Client: The target is an AlpA family phage regulatory protein from Gammaproteobacteria, possibly just one domain: MLNTTPTPTEILKQYAESERFCREAERKRITTLSRSQAWQLEKQGRFPKRRKIGNTNVWLLSDLLYWIAQQEEV

The starting antibody Fv is: VH: QVQLVQSGAEVKKPGSSVKVSCKASGGTFSYLIIGWVRQAPGQGLEWVGSVNPKYGSTNYARKFQGRVTITADKSSNIAYMELTSLRFEDTAVYYCARVLIPDDDEDDYDYSDDFDVWGQGTTVTVSS VL: QSALTQPPSASGSPGQSVTISCTGTYNNIGGGYGVSWYQQHAGKVPKLMIFEDSKRPSGVPDRFSGSKSGNTASLTVSGLQAEDEADYYCSSLTDGDDTLVFGGGTKLTVL

The two are predicted to dock like this:
């Protein structure tokens, strides 16, 4: 059995979190990216796609944490 | 209340590296953004980069991209800033600082980037 | 070559008001996410005085006020006191390449 991508449950557990939607301010605090930085990466397919709840942009926490886990130190 | 205590002064040669530590006490480290700001002698404040200690995410000023690594060890409440390939121009006081955290989860904290708690500073001197 | 432009100095007499400007671009002030002001006495660490353009942290007297219009932010210090003599730095949370930038600083002298 090979699993090369953690499930949302596994990634949330790694960071001691429960699933939630994150709005722009929390997305910024979690990733440290500005709105423009996140948008540029999303356009390149290198950041989780935003979702809409009404007129509000949101991200799944598990998507943000997966993205963080994929970034290399140094 | 949170206090930030930094490692002691360093004297380094050009081309070497320095790693400055910043230990938080009196509060939880895992819920704070830690920023690094430097000040060269007689000069102004300059943002170096930031880390979220809970998730390990970082953002660096473009000027330092490729030479700086900011890390955090949430189990010890210590953040680190390492600057490599040191130049004479890197002589400065290096501060760690905590980003102001709004009182609760409301939207009012959406755009805070403000440093309300500062470490005492670490003098790094780059000299031959 | 600070991203935000401040006058290098300002002065006033005790009891007067002084205003320090901080000018940038749309990307770093007008369309940014908030301007902050820091006070730094000689040999001391910076202290946050204003955040989110005009808000004061707890313990900062209301004679310190901030405002923003277009691409210019302003710090006004009214009722000047000798203890206000310090360097003042603006900063902005930007929508640019560097998410945080500082002004070059203003030395405030109380005559």
């Amino acid at each position: 059995m090979l699993n090369t991508t953690p499930t949302p449950t596994e990634i949330l557990k790694q960071y001691a979190e429960s699933e939630r939607f994150c709005r722009e301010a929390e997305r910024k605090r979690i990733t440290t990216l500005s709105r423009s930085q996140a948008w540029q990466l999303e356009k390149q397919g290198r950041f989780p796609k935003r979702r809409k709840i009404g007129n509000t942009n949101v991200w799944l926490l598990s998507d943000l944490l997966y993205w963080i886990a994929q970034q290399e130190e140094v | 209340q949170v206090q930030l205590v930094q490692s002691g002064a360093e004297v380094k040669k050009p081309g070497s590296s320095v790693k400055v530590s910043c230990k938080a006490s009196g509060g939880t480290f895992s819920y704070l953004i830690i920023g690094w700001v430097r000040q060269a002698p007689g000069q102004g404040l300059e943002w170096v980069g930031s880390v979220n200690p809970k998730y390990g995410s970082t953002n660096y000023a473009r000027k330092f991209q490729g030479r700086v690594t900011i890390t955090a060890d949430k189990s010890s409440n210590i953040a680190y800033m390492e600057l490599t390939s040191l130049r004479f121009e890197d002589t400065a006081v290096y501060y760690c600082a905590r980003v102001l955290i709004p009182d609760d989860d409301e939207d009012d904290y959406d755009y805070s980037d403000d440093f309300d708690v500062w470490g005492q500073g670490t003098t790094v001197t780059v000299s031959s | 070559q600070s991203a935000l432009t401040q006058p290098p100095s300002a002065s006033g007499s005790p009891g007067q008001s002084v205003t320090i400007s901080c000018t940038g671009t749309y990307n770093n002030i007008g369309g940014g996410y908030g301007v902050s002001w820091y006070q730094q006495h000689a040999g001391k660490v910076p202290k946050l005085m204003i955040f989110e353009d005009s808000k004061r942290p707890s313990g900062v007297p209301d004679r310190f006020s901030g405002s923003k219009s277009g691409n210019t932010a302003s710090l006004t210090v009214s009722g000047l006191q000798a203890e206000d003599e310090a360097d003042y730095y603006c900063s902005s949370l930007t929508d640019g390449d560097d998410t945080l930038v500082f002004g070059g600083g203003t030395k405030l002298t109380v005559l």

Where do they meet?

Consultant: Mainly along target residues Lys28 to Gln37, a helix-loop-helix stretch, with Tyr15, Glu17, Arg23, Leu65 and Ile68 also involved. The heavy chain (HC) and light chain (LC) are each numbered sequentially. All structures and binding effects here are computed, and none has been tested experimentally.

Client: Take HC Y55L, N59V and S112Q. In CDR-H2, Tyr55 packs against target Tyr15, Glu17, Ile30, Leu65 and Ile68 and hydrogen-bonds to Glu17, while Asn59 bonds to Thr32 and Gln37. Ser112 grazes Lys28.

Consultant: The calculation strongly disfavors this mutant and finds no reliable pose. Leucine and valine cannot make those side-chain hydrogen bonds, which may explain it.

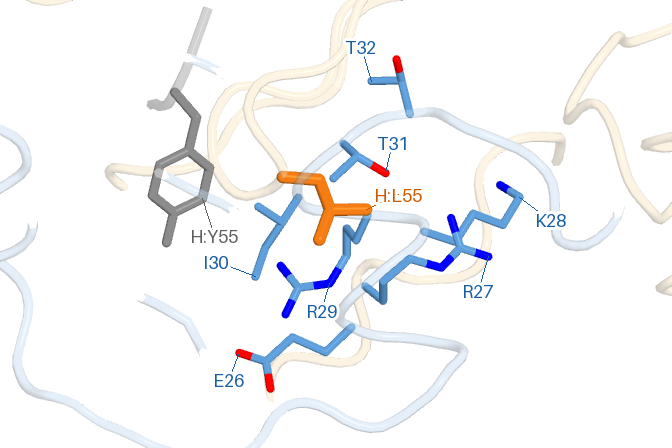
HC Y55L overlaid on the parent's pose near target Ile30, with the old side chain gray, the new one orange and target residues blue. In every panel, a dashed line is a polar contact in that particular model; some don't hold up in repeat predictions, and the text doesn't count them.

Client: What about HC S57N and D110E with LC L93V and D95P? Ser57 bonds to the target's Ile30 backbone and sits against Thr31 and Ile68. Asp95 bonds to Ser36, Leu93 brushes Lys28, and Asp110 has no steady partner.

Consultant: Heavily disfavored, with no dependable placement. Asparagine may crowd the serine's niche, and proline removes a polar side chain beside Ser36.

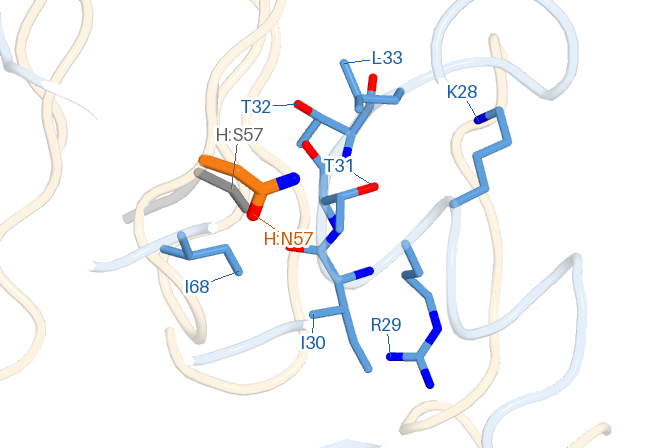
HC S57N overlaid on the parent's pose near target Ile30, Thr31 and Ile68.

Client: And HC T58L with Y109F? Thr58 bonds through its backbone to target Thr32; Tyr109 makes no lasting contact.

Consultant: The pair is disfavored, and its pose is uncertain. Leucine could keep a backbone bond, so the contacts offer no clear explanation.

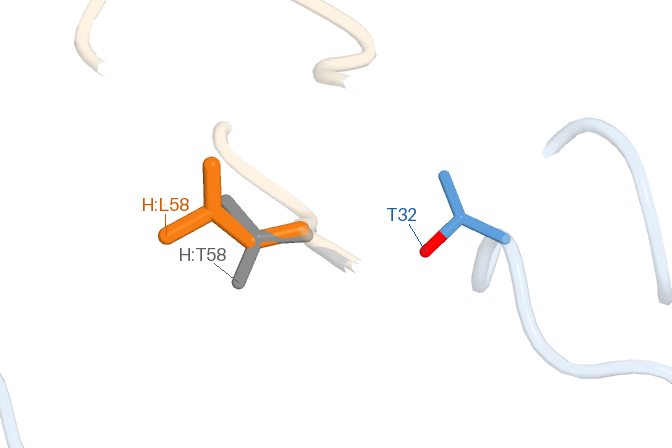
HC T58L beside target Thr32.

Client: Consider LC G31Y, L93E and L100F. Only Leu93, in CDR-L3, reaches the target, lightly touching Lys28.

Consultant: The calculation favors this mutant, which becomes the parent. Glu93 forms a salt bridge with Lys28, Tyr31 hydrogen-bonds to Arg35, and LC Asp95 gains packing against Ser36. Phe100 has no steady contact. Either new polar interaction could account for the gain.

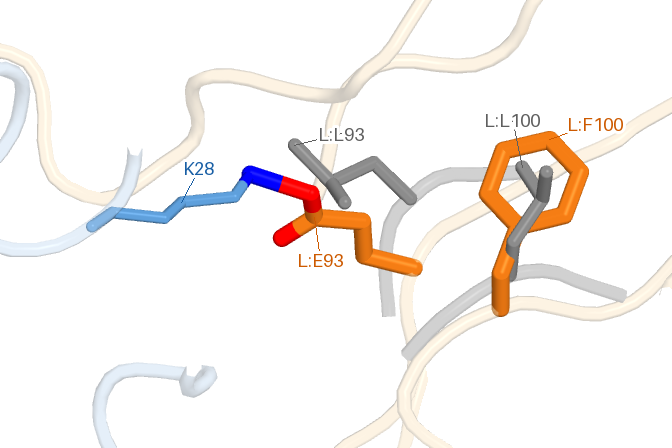
LC L93E and L100F, with target Lys28.

Client: How about HC N52T and Y109N with LC E93D and T99A? Asn52 bonds to the target's Arg29 backbone, Tyr109 skims Arg35, Glu93 pairs with Lys28, and Thr99 rests against Ser34 and Gln37.

Consultant: This set is sharply disfavored, although Thr52 and Asp93 preserve their predecessors' bonds. Asn109 grazes Glu24, and Ala99 trades its packing for a backbone bond to Lys28. HC Tyr55 also stops packing against Glu17. Lost packing may contribute, but hardly explains so large a drop.

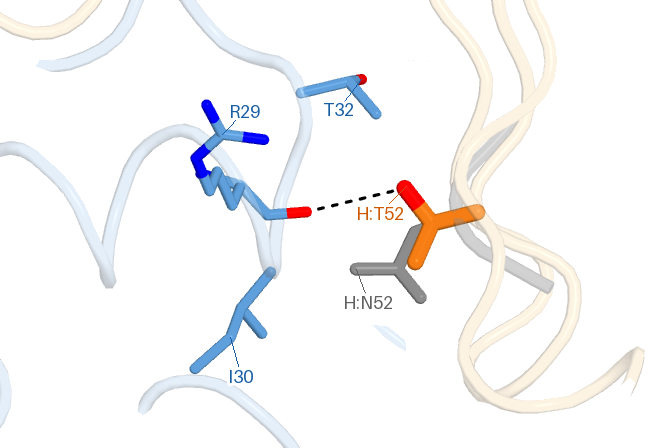
HC N52T near target Arg29, Ile30 and Thr32.

Client: What do HC S50Y and D103G do? Neither original residue has a steady target contact.

Consultant: They are disfavored. Tyr50 just reaches Thr32, and Gly103 finds no partner. The bulky ring might disturb neighboring CDR-H2 residues, though the contacts don't establish that.

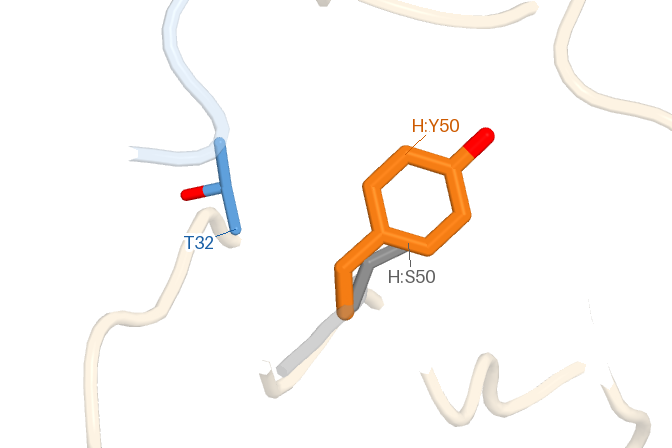
HC S50Y beside target Thr32.

Client: And HC D104E with LC D95N? Asp104 has no regular partner; Asp95 packs against target Ser36.

Consultant: The calculation is essentially indifferent, so the parent stays. Asn95 keeps the packing and adds a backbone hydrogen bond to Ser36, while Glu104 remains unengaged. The charge at LC 95 appears dispensable.

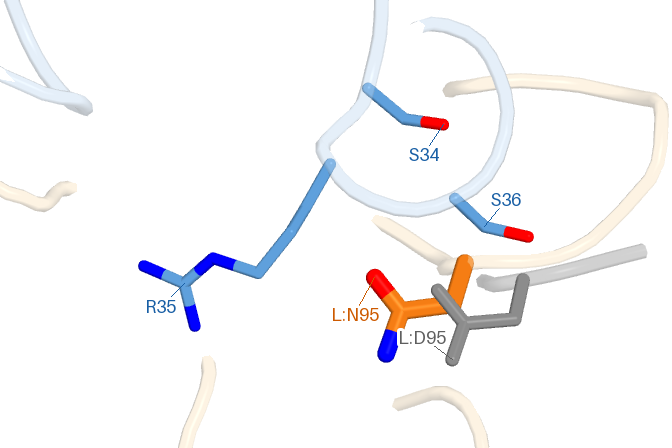
LC D95N near target Ser34, Arg35 and Ser36.

Client: Take HC I33K, N59H and D107Y with LC T99G. Ile33 lies against target Arg29, Asn59 bonds to Thr32 and Gln37, Asp107 forms a salt bridge with Arg23, and Thr99 contacts Ser34 and Gln37.

Consultant: Strongly disfavored, without a trustworthy pose. Placing lysine beside Arg29 and removing Arg23's counter-charge are both plausible costs.

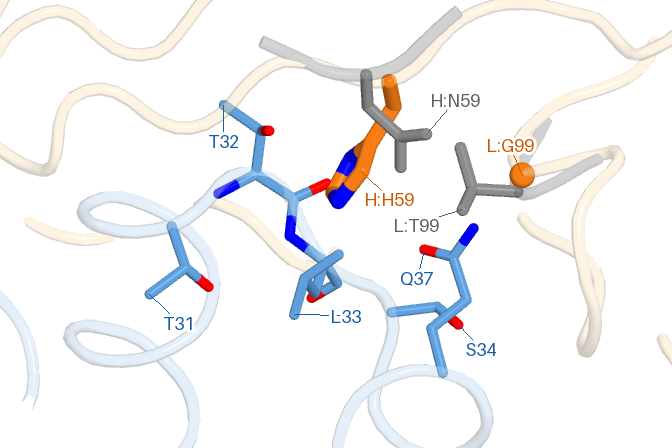
HC N59H and LC T99G overlaid on the parent's pose near target Thr32, Ser34 and Gln37.

Client: What about HC Y31R, I33R and D107I? Tyr31 has no steady contact, while Ile33 and Asp107 meet target Arg29 and Arg23, respectively.

Consultant: The calculation disfavors these by a wide margin and cannot settle on a pose. They add positive charge against an already basic surface, and isoleucine cannot form the salt bridge, so electrostatics is a likely cause.

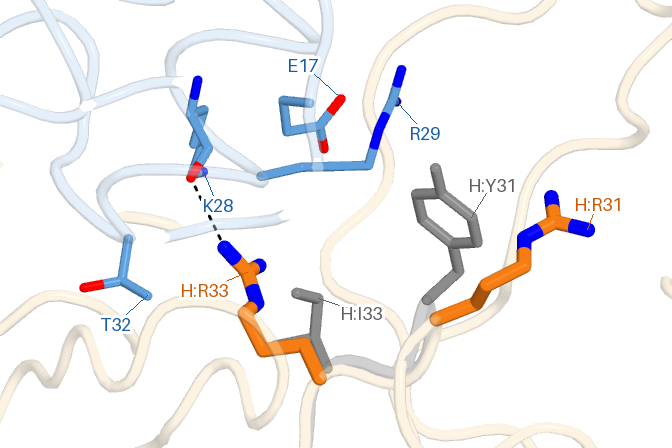
HC I33R and Y31R, with target Glu17, Lys28 and Arg29.

Client: And HC N52D with Y111F? Asn52 bonds to the target's Arg29 backbone, and Tyr111 uses its own backbone to bond to Lys28.

Consultant: This pair is heavily disfavored, with no secure placement. If Asn52 donates to a backbone carbonyl, aspartate cannot substitute, whereas threonine, which kept the bond, can. Losing the tyrosine hydroxyl may matter too.

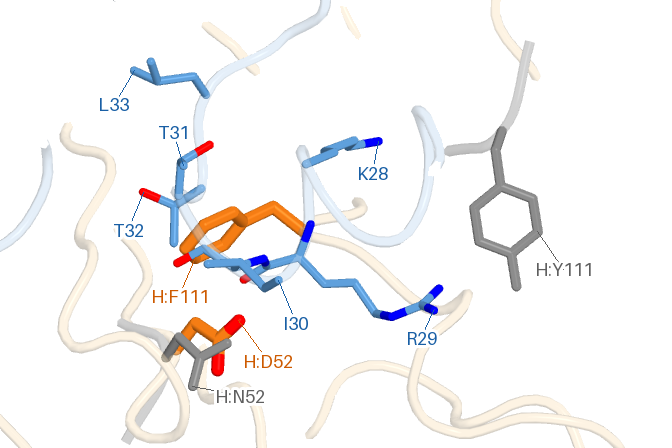
HC Y111F and N52D overlaid on the parent's pose near target Lys28 and Arg29.

Client: Consider HC I33S and D107P with LC T94I. Ile33 packs against target Arg29, Asp107 pairs with Arg23, and Thr94 brushes Ser34.

Consultant: Strongly disfavored, and no convincing pose emerges. Serine offers little packing surface, while proline removes the charge and may reshape CDR-H3.

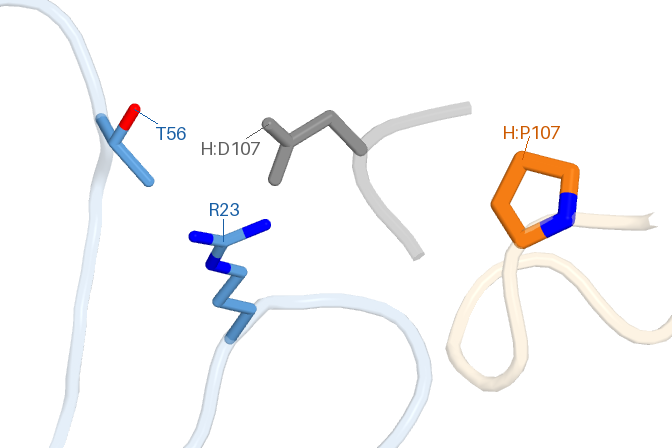
HC D107P overlaid on the parent's pose near target Arg23.

Client: How do HC Y55S and LC D95T fare? Tyr55 occupies the target patch around Tyr15, Ile30, Leu65 and Ile68 and bonds to Glu17; Asp95 rests against Ser36.

Consultant: They are sharply disfavored, leaving the pose unresolved. Serine has a hydroxyl, but is probably too short to fill the patch or reach Glu17.

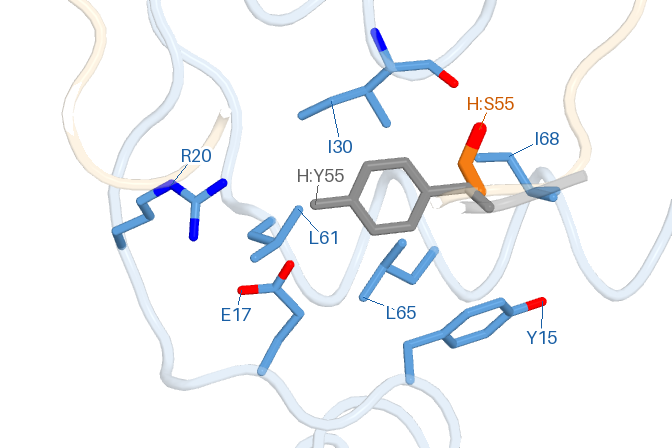
HC Y55S overlaid on the parent's pose near target Tyr15, Glu17, Ile30, Leu65 and Ile68.

Client: What about HC K54E with D107E? Lys54 forms a salt bridge with target Glu17, as Asp107 does with Arg23.

Consultant: The calculation strongly disfavors the pair and gives no reliable pose. Glu54 would face a like charge, making it the likelier culprit, though the longer acid at 107 may also fit poorly.

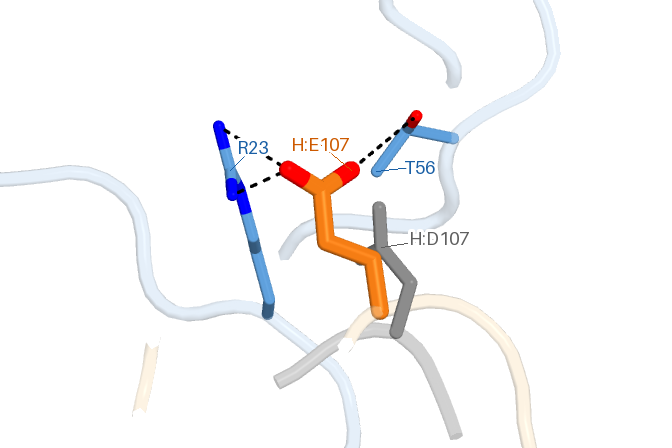
HC D107E near target Arg23.

Client: Take HC Y55V and D107L with LC Y31D and D97Y. Tyr55 covers its hydrophobic patch, Asp107 pairs with target Arg23, Tyr31 bonds to Arg35, and Asp97 grazes Gln37.

Consultant: This mutant is heavily disfavored and lacks a credible placement. Valine, like leucine and serine, probably cannot match tyrosine's breadth and reach, and the Arg23 bridge becomes impossible too.

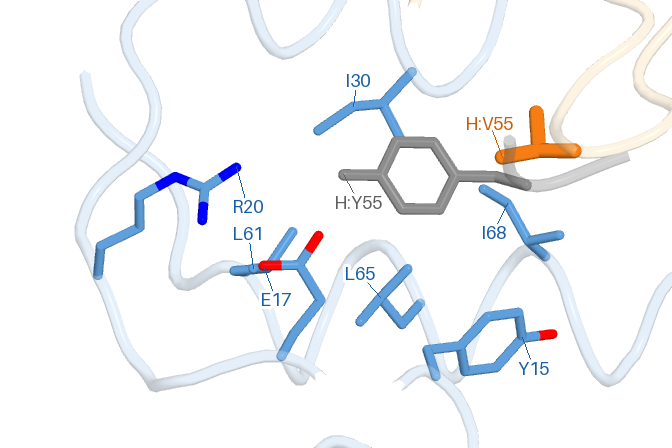
HC Y55V near target Tyr15, Glu17, Ile30, Leu65 and Ile68.

Client: And HC Y31N, I101D and D104E with LC T99P? None of the HC residues touches the target steadily; Thr99 packs against Ser34 and Gln37.

Consultant: The calculation strongly favors this set, making it the parent. Pro99 retains only the Gln37 contact, LC Glu93 gains packing against Lys28, and the new HC residues remain unengaged. The contacts explain little. Proline might stiffen CDR-L3, and the extra negative charge might suit this basic site.

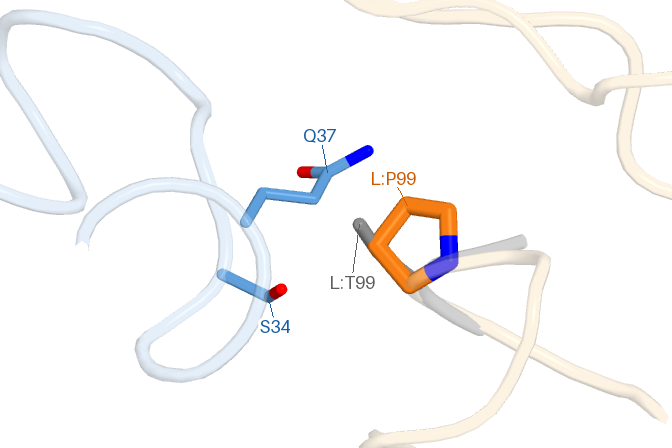
LC T99P near target Ser34 and Gln37.

Client: What about HC D103G with LC D95N? Asp103 has no steady partner, and Asp95 packs against target Ser36.

Consultant: The pair is favored and is carried forward. Asn95 keeps its packing and adds a backbone bond to Ser36. HC Asp110 and Ser112 now pack against Lys28, with Asp110 forming a salt bridge, while LC Tyr31 loses its Arg35 bond. Glycine may let CDR-H3 settle closer. Both mutations appeared earlier in mutants that brought no gain, so context probably matters.

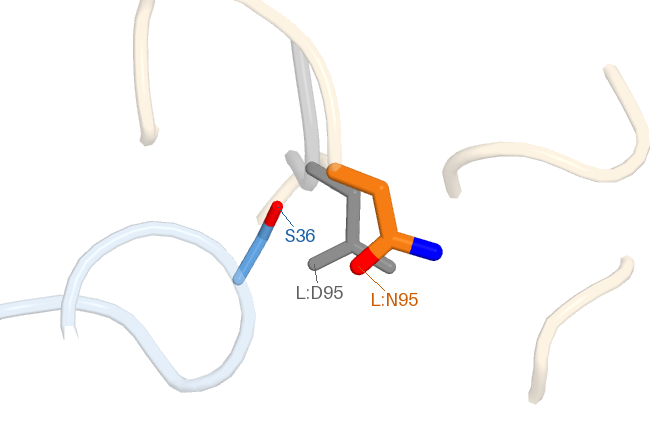
LC D95N beside target Ser36.

Client: Which design comes out best overall?

Consultant: That last mutant, strongly favored over the start and with a confidently predicted interface. It carries HC Y31N, I101D, D103G and D104E, plus LC G31Y, L93E, D95N, T99P and L100F.

Its sequence is: VH: QVQLVQSGAEVKKPGSSVKVSCKASGGTFSNLIIGWVRQAPGQGLEWVGSVNPKYGSTNYARKFQGRVTITADKSSNIAYMELTSLRFEDTAVYYCARVLDPGEDEDDYDYSDDFDVWGQGTTVTVSS VL: QSALTQPPSASGSPGQSVTISCTGTYNNIGYGYGVSWYQQHAGKVPKLMIFEDSKRPSGVPDRFSGSKSGNTASLTVSGLQAEDEADYYCSSETNGDDPFVFGGGTKLTVL

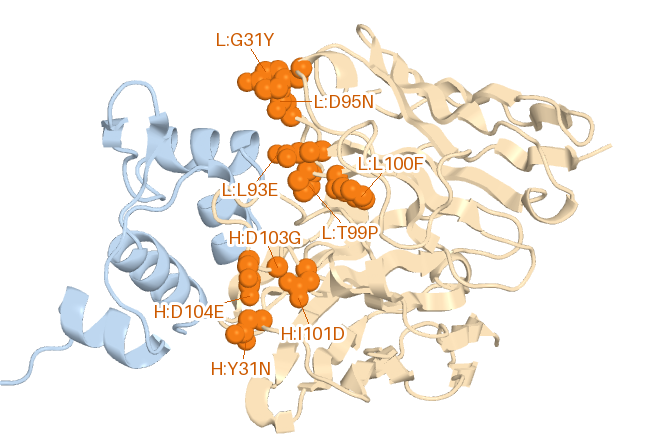
The final complex, with the target pale blue, the binder pale orange and side chains that differ from the start as orange spheres.

Client: So what does this target want from a binder?

Consultant: The predictions favor an intact CDR-H2: a large aromatic with a hydroxyl at HC 55 for the hydrophobic patch and Glu17, a positive charge at 54, and compact polar residues at 52 and 57 to 59 along target Arg29 to Thr32. They also favor keeping hydrophobic HC Ile33 against Arg29 and acidic HC Asp107 opposite Arg23.

In the best model, target Lys28 is ringed by acids: LC Glu93 and HC Asp110 and Asp113. LC Asn95 and Pro99 supply neutral contacts with Ser36 and Gln37.

Mutations always came in groups, so individual roles are inferences. Still, the predictions argue against shrinking HC Tyr55, reversing the charge at HC 54, replacing HC Asp107, or putting positive charge beside target Arg29.